Nanobody mutations against ribosomal protein uS10

Target, small ribosomal subunit protein uS10 from Candidatus Bipolaricaulota: MAREKIRIKVQSYDHELVDAAVRKIVDTAMASRAKVSGPIPLPTERRLYAVLRSPHVDKRSMEHFERKVHRRLIDIKEPTAATINALMEVELPTGIDIEIKL
Starting nanobody, numbered sequentially along the chain: QVQLVESGGRLVQTGGSLRLSCAASGDTDSTDIYGWFRQAPGKEREFVAAIFPEGGRTYYADSVAGRFTISRDNAKNTVALQMNSLKPEDTAIYYCAARILARGGESATYWGQGTQVTVSS

Modelled complex:
Amino acid sequence: MAREKIRIKVQSYDHELVDAAVRKIVDTAMASRAKVSGPIPLPTERRLYAVLRSPHVDKRSMEHFERKVHRRLIDIKEPTAATINALMEVELPTGIDIEIKL
Amino acid sequence: QVQLVESGGRLVQTGGSLRLSCAASGDTDSTDIYGWFRQAPGKEREFVAAIFPEGGRTYYADSVAGRFTISRDNAKNTVALQMNSLKPEDTAIYYCAARILARGGESATYWGQGTQVTVSS
């Protein structure tokens, strides 16, 4: 028996984009009669970046700032051929990353 | 950008077999799903089969299940469709497709030019 679910992780620095993408994926999957579990929020990842405040390099002038990566997990259970077809064509916002785990 | 080139379409008799091939190039590491679709004259394009590069799981339209097999050769970035027990209803232009869901940019589906399969009665 083939596995019965498709696990999708959606993430972005912009939580509004994540929520919009998640909603679109869930709506698409449910329209195809697949069963959907989630969205489950995953722990927010914090990323630190160092940026120079000046074009002249000076270690003491470096600045750090924080970006938060918002993440959600969706399981599409019992996907049908219609589900896969819909995933091939679903329109998603820009600025997100999606990872599929099977 | 993913470029897709199909090959292998030809005339075959009912009950025959045919193998289509799709060579993928460009941003193939970002491709989440490869698929085959087909379009008969006067009809809308319909889903035939899909394969997920991650894990190799496959899905088939009910009309071809048990007769068609999709496969992928990771090393050559090729996707194949083995078609057995062909019927006149399988006559169509077959398109290879590559889906990128999202990779920090935009999602997109890329299509090949199509290859004609004709199944005579």

All structures here are computed, and each verdict on binding reflects how a structure prediction model scores that variant's interface; nothing has been measured.

1. The first candidate carries F52Y and R99W. In the template, the binder's Phe52 (CDR2) lies against the target's Ile84, Ile100 and Leu102. Arg99 (CDR3) reaches the target's Leu87, Met88 and Val90, hydrogen-bonding to their backbone, and also contacts Glu89. The candidate is far less likely to bind, by the model, so the template stays. No clear pose emerges, and new contacts cannot be read. Trp has no positive charge and much less hydrogen-bonding capacity than Arg, which may explain part of the loss, but the two mutations are not separated.

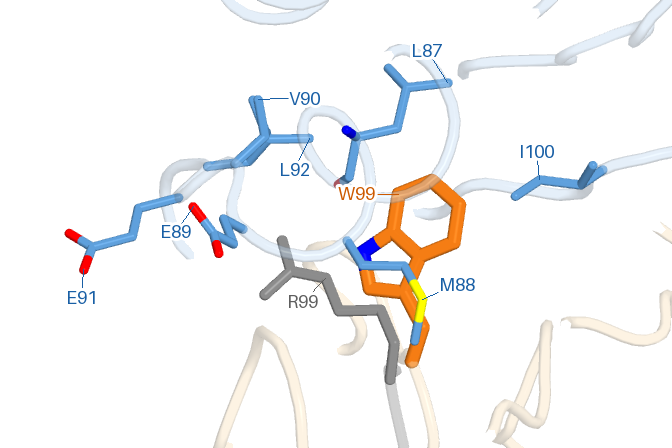
Close-up of R99W, with the old side chain gray, the new one orange and the target's Leu87, Met88, Val90 and neighboring residues blue. These views use one predicted model apiece and draw its polar contacts as dashes; a bond that most other predictions lack is treated as absent in the text.

2. E106I changes a CDR3 residue. The binder's Glu106 sits at the edge of the interface, only grazing the target's Thr94. Predicted binding is improved, and this candidate becomes the new template. Ile106 itself makes no lasting contact with the target; elsewhere, the binder's Tyr59 gains a hydrogen bond to the target's Glu4. The contacts do not directly explain the gain, though losing an acidic side chain may matter.

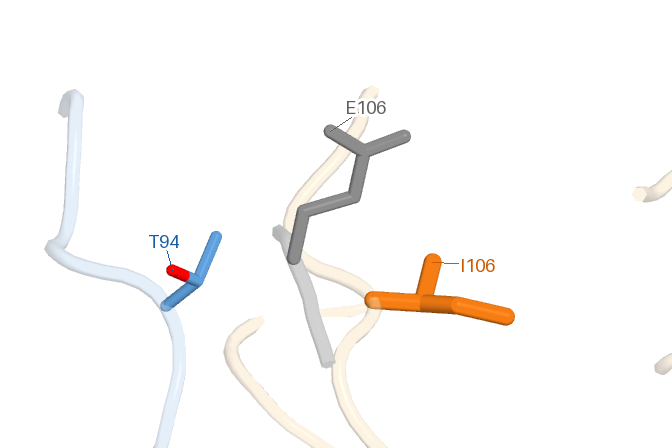
Close-up of E106I beside the target's Thr94.

3. This candidate combines R57S, R99S and G104R. Arg57 (CDR2) forms a salt bridge with the target's Glu4, hydrogen-bonds to the backbone of Lys5 and touches Leu102. Arg99 holds the backbone of Leu87, Met88 and Val90, while Gly104 (CDR3) uses its own backbone to hydrogen-bond to the target's Asp97. The candidate ranks far worse, and the template is kept. Its interface is not predicted clearly enough to list contacts. Ser is short and uncharged, so it probably cannot replace either Arg, but the share owed to G104R is unknown.

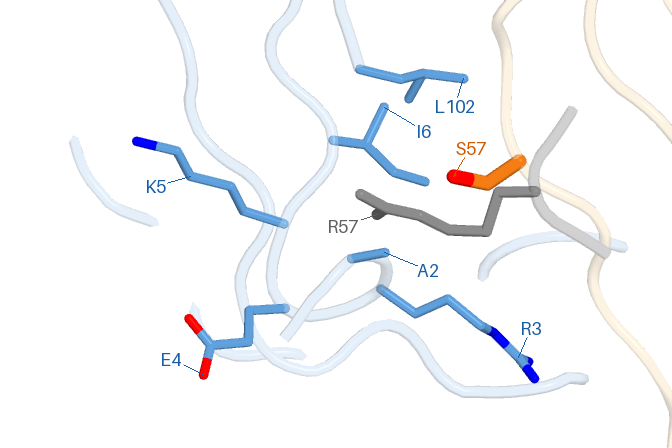
Close-up of R57S near the target's Glu4, Lys5 and Leu102.

4. D32M, F52L and R57P are tried together. Asp32 (CDR1) touches the target's Ile100; Phe52 now covers Ile6 as well as Ile84, Ile100 and Leu102; Arg57 keeps its salt bridge to Glu4 and its hold on Lys5. The combination is predicted to bind more weakly, and the template does not change. Met32 finds no lasting partner, Leu52 keeps only Ile6, and Pro57 still touches Glu4 but without the salt bridge. Losing the charge at 57 is a likely cost, though the trial cannot apportion blame.

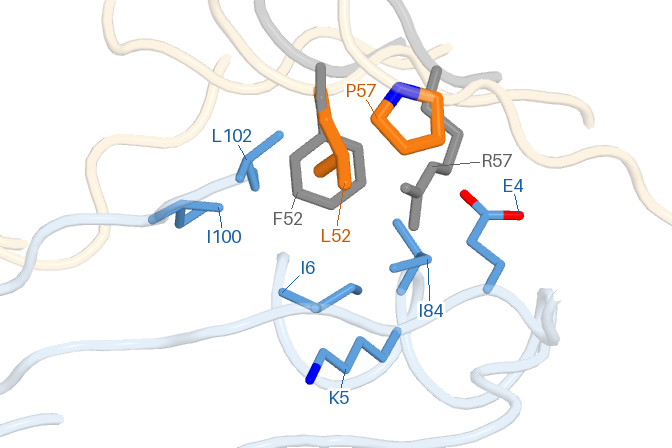
Close-up of F52L and R57P with the target's Glu4, Lys5, Ile6, Ile84, Ile100 and Leu102.

5. T31V alters CDR1 at a position where the binder's Thr31 has no lasting contact with the target. Predicted binding is essentially unchanged, and the template stays. Val31 also finds no partner, so swapping a polar side chain for a nonpolar one of similar size probably has little to act on here.

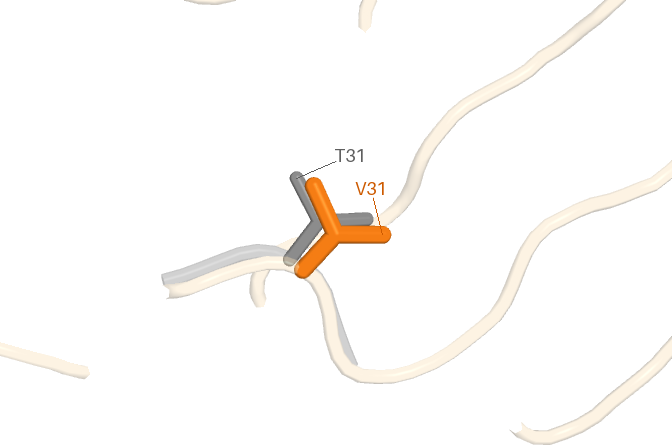
Close-up of T31V, with no target residue close enough to be drawn.

6. F52W tests a larger aromatic side chain in CDR2, where the binder's Phe52 covers the target's Ile6, Ile84, Ile100 and Leu102. The mutation is predicted to be deleterious, and it is not carried forward. Trp52 keeps all four contacts and adds Leu87. Meanwhile, the binder's Phe47 loses Ile84, Leu101 loses Ile98 and Ala102 loses Asp97. The extra bulk may disturb these neighbors, so more contact at one position need not mean a better interface.

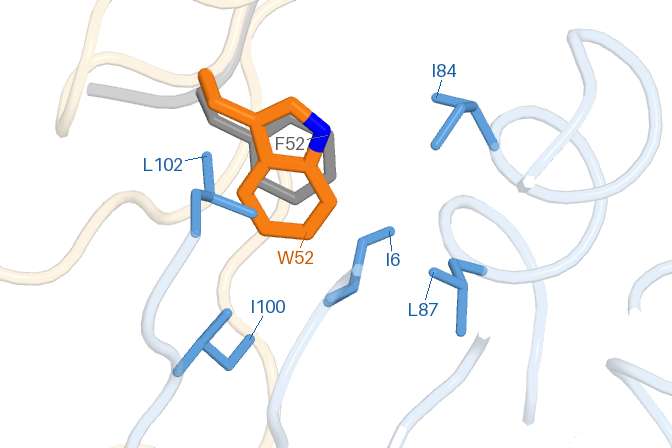
Close-up of F52W with the target's Ile6, Ile84, Leu87, Ile100 and Leu102.

7. Y59N, A97V and A102F come together. Tyr59 (CDR2) hydrogen-bonds to the target's Glu4 and lies against Pro79 and Ile84. Ala97 (CDR3) lightly meets Met88. Ala102 (CDR3) sits against Ile96, Asp97 and Ile98, pairing backbone to backbone with Ile98. By the model, this candidate is much less likely to bind, leaving the template in place. The new contacts cannot be read with confidence. A large Phe may not fit where Ala sits so close to the target, but Y59N also removes an aromatic ring, and the effects are not separated.

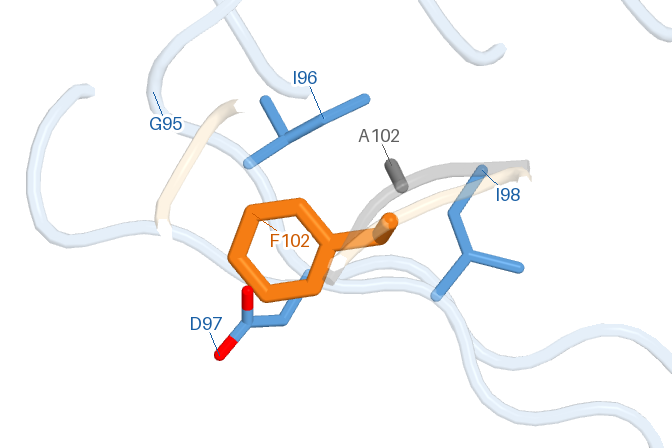
Close-up of A102F, laid onto the earlier design's pose, with the target's Gly95, Ile96, Asp97 and Ile98.

8. I33F and A97T change two positions facing the target's Met88. Ile33 (CDR1) lies against it, and Ala97 only skims it. The pair ranks worse, and the template stays. Phe33 contacts both Leu87 and Met88, and Thr97 now presses on Met88. In exchange, the binder's Tyr59 loses its hydrogen bond to Glu4 and Arg99 loses its packing against Val90. Added size around Met88 may shift the neighbors, but neither mutation is tested alone.

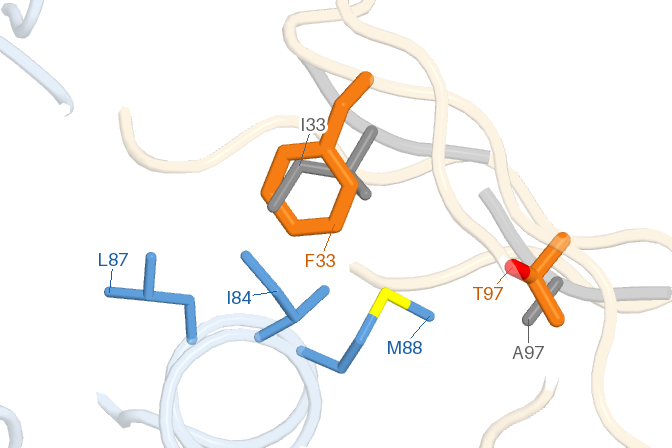
Close-up of I33F and A97T around the target's Ile84, Leu87 and Met88.

9. D32M returns, now with L101Q. Asp32 touches the target's Ile100, and the binder's Leu101 (CDR3) is buried against Leu92, Ile98 and Ile100. Predicted binding is strongly reduced, so neither mutation is kept. Met32 again has no lasting contact. Gln101 meets Glu99 and Ile100 and hydrogen-bonds to the backbone of Ile100, but Leu92 and Ile98 are lost. Arg57 loses its hold on the Lys5 backbone, and Ala102 its packing on Ile96 and Ile98. A polar side chain probably suits this greasy patch poorly, though D32M may contribute.

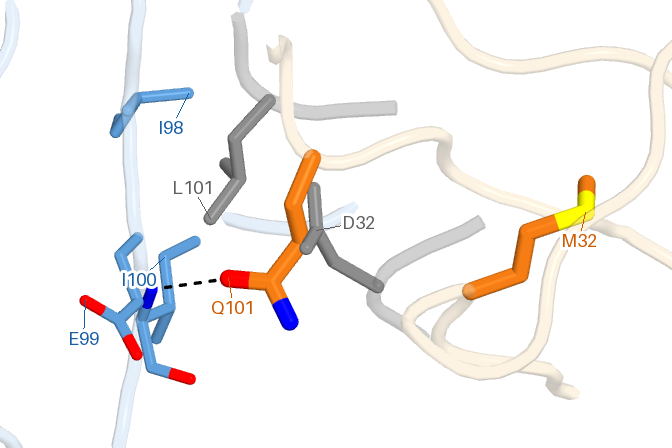
Close-up of L101Q and D32M, with the old binder laid onto the new pose, near the target's Ile98, Glu99 and Ile100.

10. The next candidate pairs G35D with L101P. Gly35 (CDR1) comes close to the target's Met88, while Leu101 fills the space against Leu92, Ile98 and Ile100. The pair is predicted to bind far more weakly, and the template remains. No reliable pose is available to show what replaces those contacts. Asp would bring negative charge toward nonpolar Met88, and Pro is a smaller, more rigid stand-in for Leu; either could hurt.

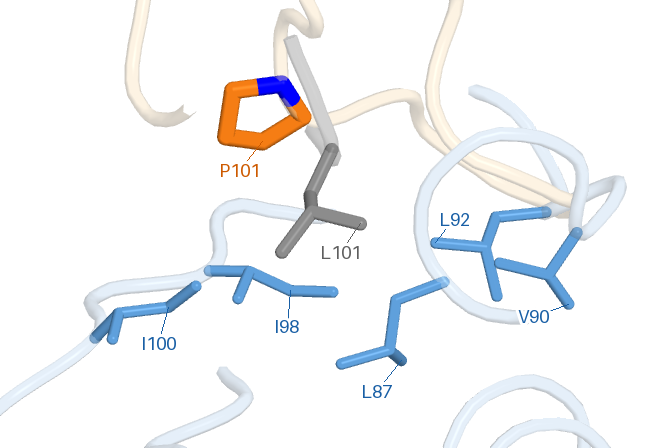
Close-up of L101P, laid onto the earlier design's pose, with the target's Leu87, Val90, Leu92, Ile98 and Ile100.

11. R57G, R103S and G104M are combined. Arg57 provides the salt bridge to the target's Glu4 and the hydrogen bond to Lys5's backbone. Arg103 (CDR3) makes slight contact with Ile96, Asp97 and Ile98, and Gly104's backbone hydrogen-bonds to Asp97. This candidate ranks far worse, and the template holds. Gly57 has no lasting contact, Ser103 and Met104 only brush Asp97, and Tyr59 loses its hydrogen bond to Glu4. Removing Arg57's charge beside an acidic residue is a plausible cause, but not an isolated one.

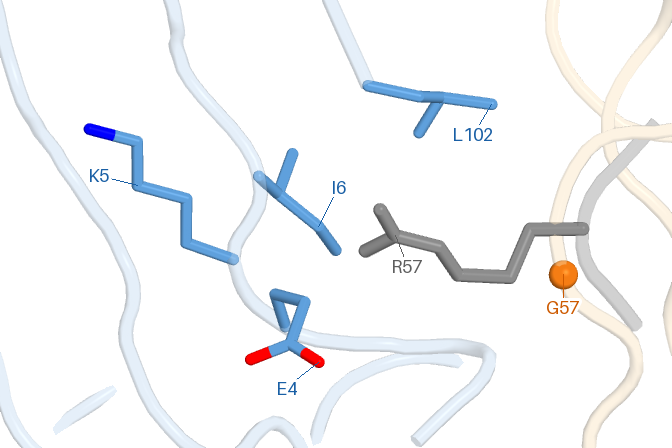
Close-up of R57G near the target's Glu4, Lys5, Ile6 and Leu102.

12. F52L is now tested alone. Phe52 still spans the target's Ile6, Ile84, Ile100 and Leu102. The mutation is predicted to be deleterious, and the template keeps Phe52. Leu52 retains Ile6 and Leu102 but gives up Ile84 and Ile100. The binder's Ile33 and Pro53 pick up Ile100, while Asp32 loses it and Phe47 loses Ile84. A smaller side chain without an aromatic ring probably covers less of this nonpolar surface.

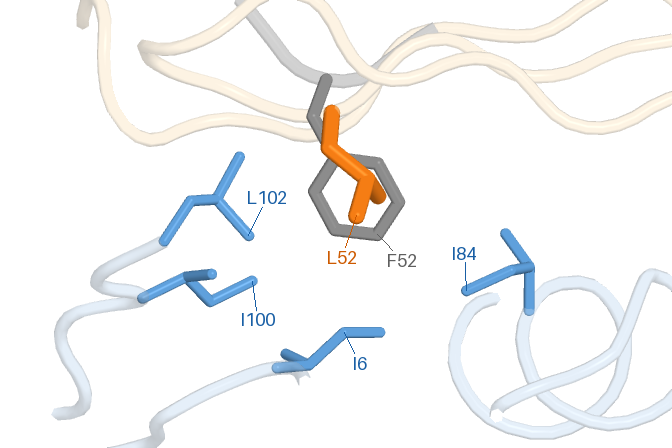
Close-up of F52L with the target's Ile6, Ile84, Ile100 and Leu102.

13. F52L appears again, joined by R99K and T109L. Phe52 has the contacts just described; Arg99 grips the backbone of Leu87, Met88 and Val90; Thr109 (CDR3) hydrogen-bonds to the backbone of Met88. The trio is more likely to bind, by the model, and becomes the new template. Leu52 holds Ile6, Ile84 and Leu102. Lys99 keeps the backbone hydrogen bonds to Met88 and Val90, and Leu109 now lies against Met88. A nonpolar partner for Met88 may help. Since F52L alone ranks worse, the gain seems to depend on its companions, but which one is unresolved.

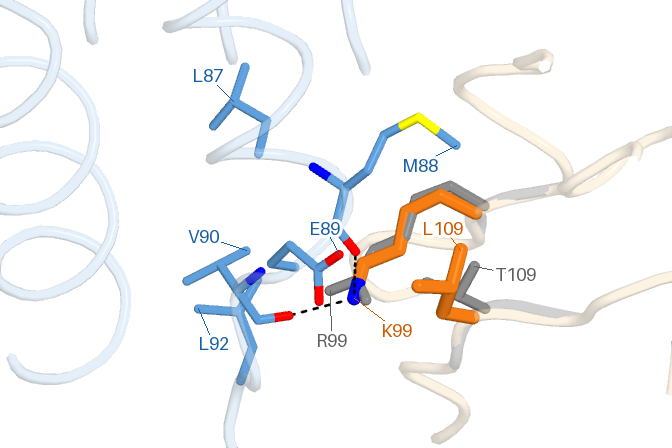
Close-up of R99K and T109L around the target's Leu87, Met88, Glu89, Val90 and Leu92.

14. K99R, A102S and L109R all fall in CDR3. Lys99 holds the backbone of the target's Met88 and Val90, Ala102 pairs with Ile98 and touches Ile96 and Asp97, and Leu109 covers Met88. Predicted binding is sharply reduced, and the template is retained. Arg99 hydrogen-bonds to the backbone of Leu87 and Val90, Ser102 keeps its pairing with Ile98, and Arg109 trades packing on Met88 for a hydrogen bond to its backbone. Elsewhere, Leu52 loses Ile84 and Arg57 loses Leu102. Placing a charged group where Leu met Met88 is a likely penalty, but the three changes remain entangled.

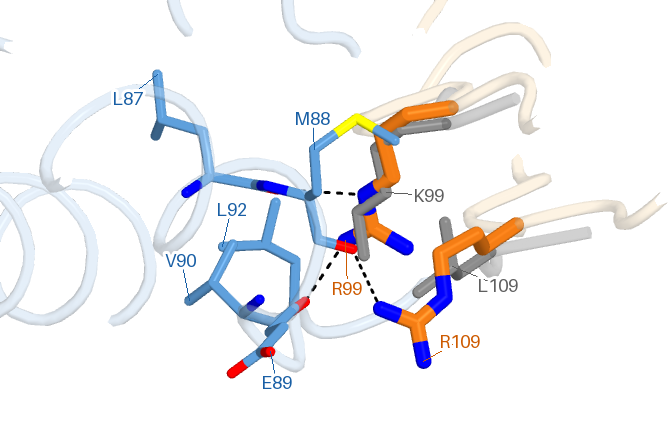
Close-up of K99R and L109R with the target's Leu87, Met88, Glu89, Val90 and Leu92.

15. E54V and G105Y modify CDR2 and CDR3. Glu54 leans on the target's Leu102, and Gly105 only lightly meets Thr94, Ile96 and Asp97. The candidate ranks better and is adopted as the template. Val54 touches Lys101 and Leu102, while Tyr105 makes just a passing contact with Thr94. The binder's Leu101 gains Leu92, Arg103 gains Glu99 and Gly104 pairs with Gly95's backbone, although Leu52 loses Ile84 and Leu102, and Arg57 loses Leu102. Nonpolar Val plausibly suits Leu102 better than acidic Glu, but G105Y's share is unknown.

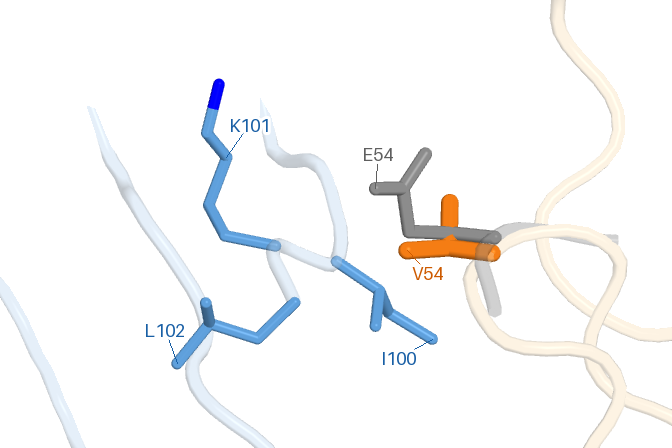
Close-up of E54V with the target's Ile100, Lys101 and Leu102.

16. Y105W and S107F add aromatic bulk to CDR3. Tyr105 grazes the target's Thr94, and Ser107 has only light contact with Leu92 and Thr94. The pair is predicted to be strongly deleterious, and the template is unchanged. Trp105 settles against Gly95 and Phe107 against Leu92, yet Ile33 loses Leu87, Val54 loses Lys101 and Arg57 loses its salt bridge to Glu4. The larger side chains may gain local contact at the expense of the wider fit.

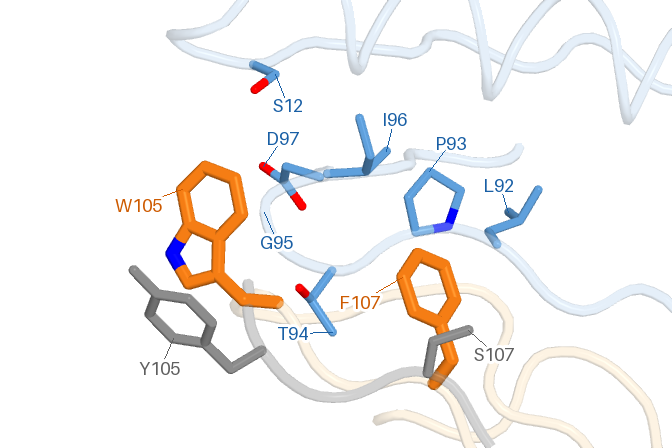
Close-up of S107F and Y105W with the target's Leu92, Thr94, Gly95 and nearby residues.

The best design overall is the candidate from trial 15, which carries F52L, E54V, R99K, G105Y, E106I and T109L and ranks far better than the starting nanobody.

Final design: QVQLVESGGRLVQTGGSLRLSCAASGDTDSTDIYGWFRQAPGKEREFVAAILPVGGRTYYADSVAGRFTISRDNAKNTVALQMNSLKPEDTAIYYCAAKILARGYISALYWGQGTQVTVSS

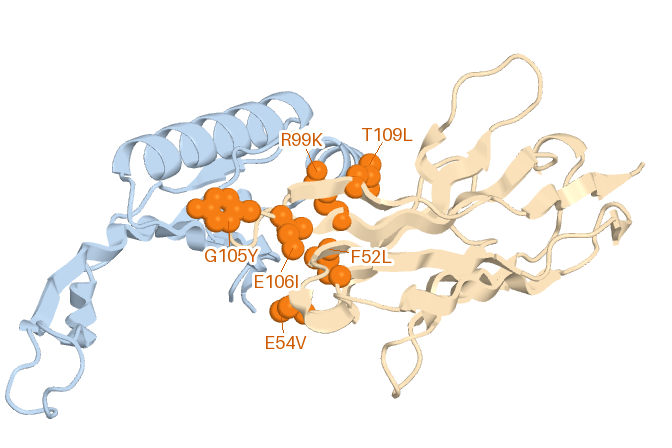
The whole final complex, with the target pale blue, the binder pale orange and the side chains that differ from the start shown as orange spheres.

What this target wants from a binder

The predictions favor a nonpolar core bordered by a few well-placed polar contacts. In the binder, Ile33, Leu101 and Leu109 meet the target's Met88, Leu92, Ile98 and Ile100, among others. Nonpolar side chains suit these positions, and the polar or charged replacements tried at 101 and 109 accompany large losses. Position 52 depends on context: Leu and Trp each rank worse alone in place of Phe, yet Leu belongs to the best design. Val54 appears suited to the edge near Leu102.

At position 99, a long, positively charged side chain that can reach the backbone around Met88 and Val90 looks best; both Lys and Arg occur in favorable templates. Arg57 deserves protection for its salt bridge to Glu4, since every candidate replacing it ranks worse, though always alongside other mutations. Tyr59 offers both an aromatic surface and a hydrogen bond to Glu4.

Along the target's stretch from Gly95 to Ile98, small Ala102 and Gly104 allow close backbone pairing, and their replacements appear only in candidates that rank far worse. Replacing Glu106 with Ile is the clearest single gain, even though its contacts do not explain it. The predictions advise against extra bulk that wins one contact while loosening others, and against judging a mutation from a combination alone.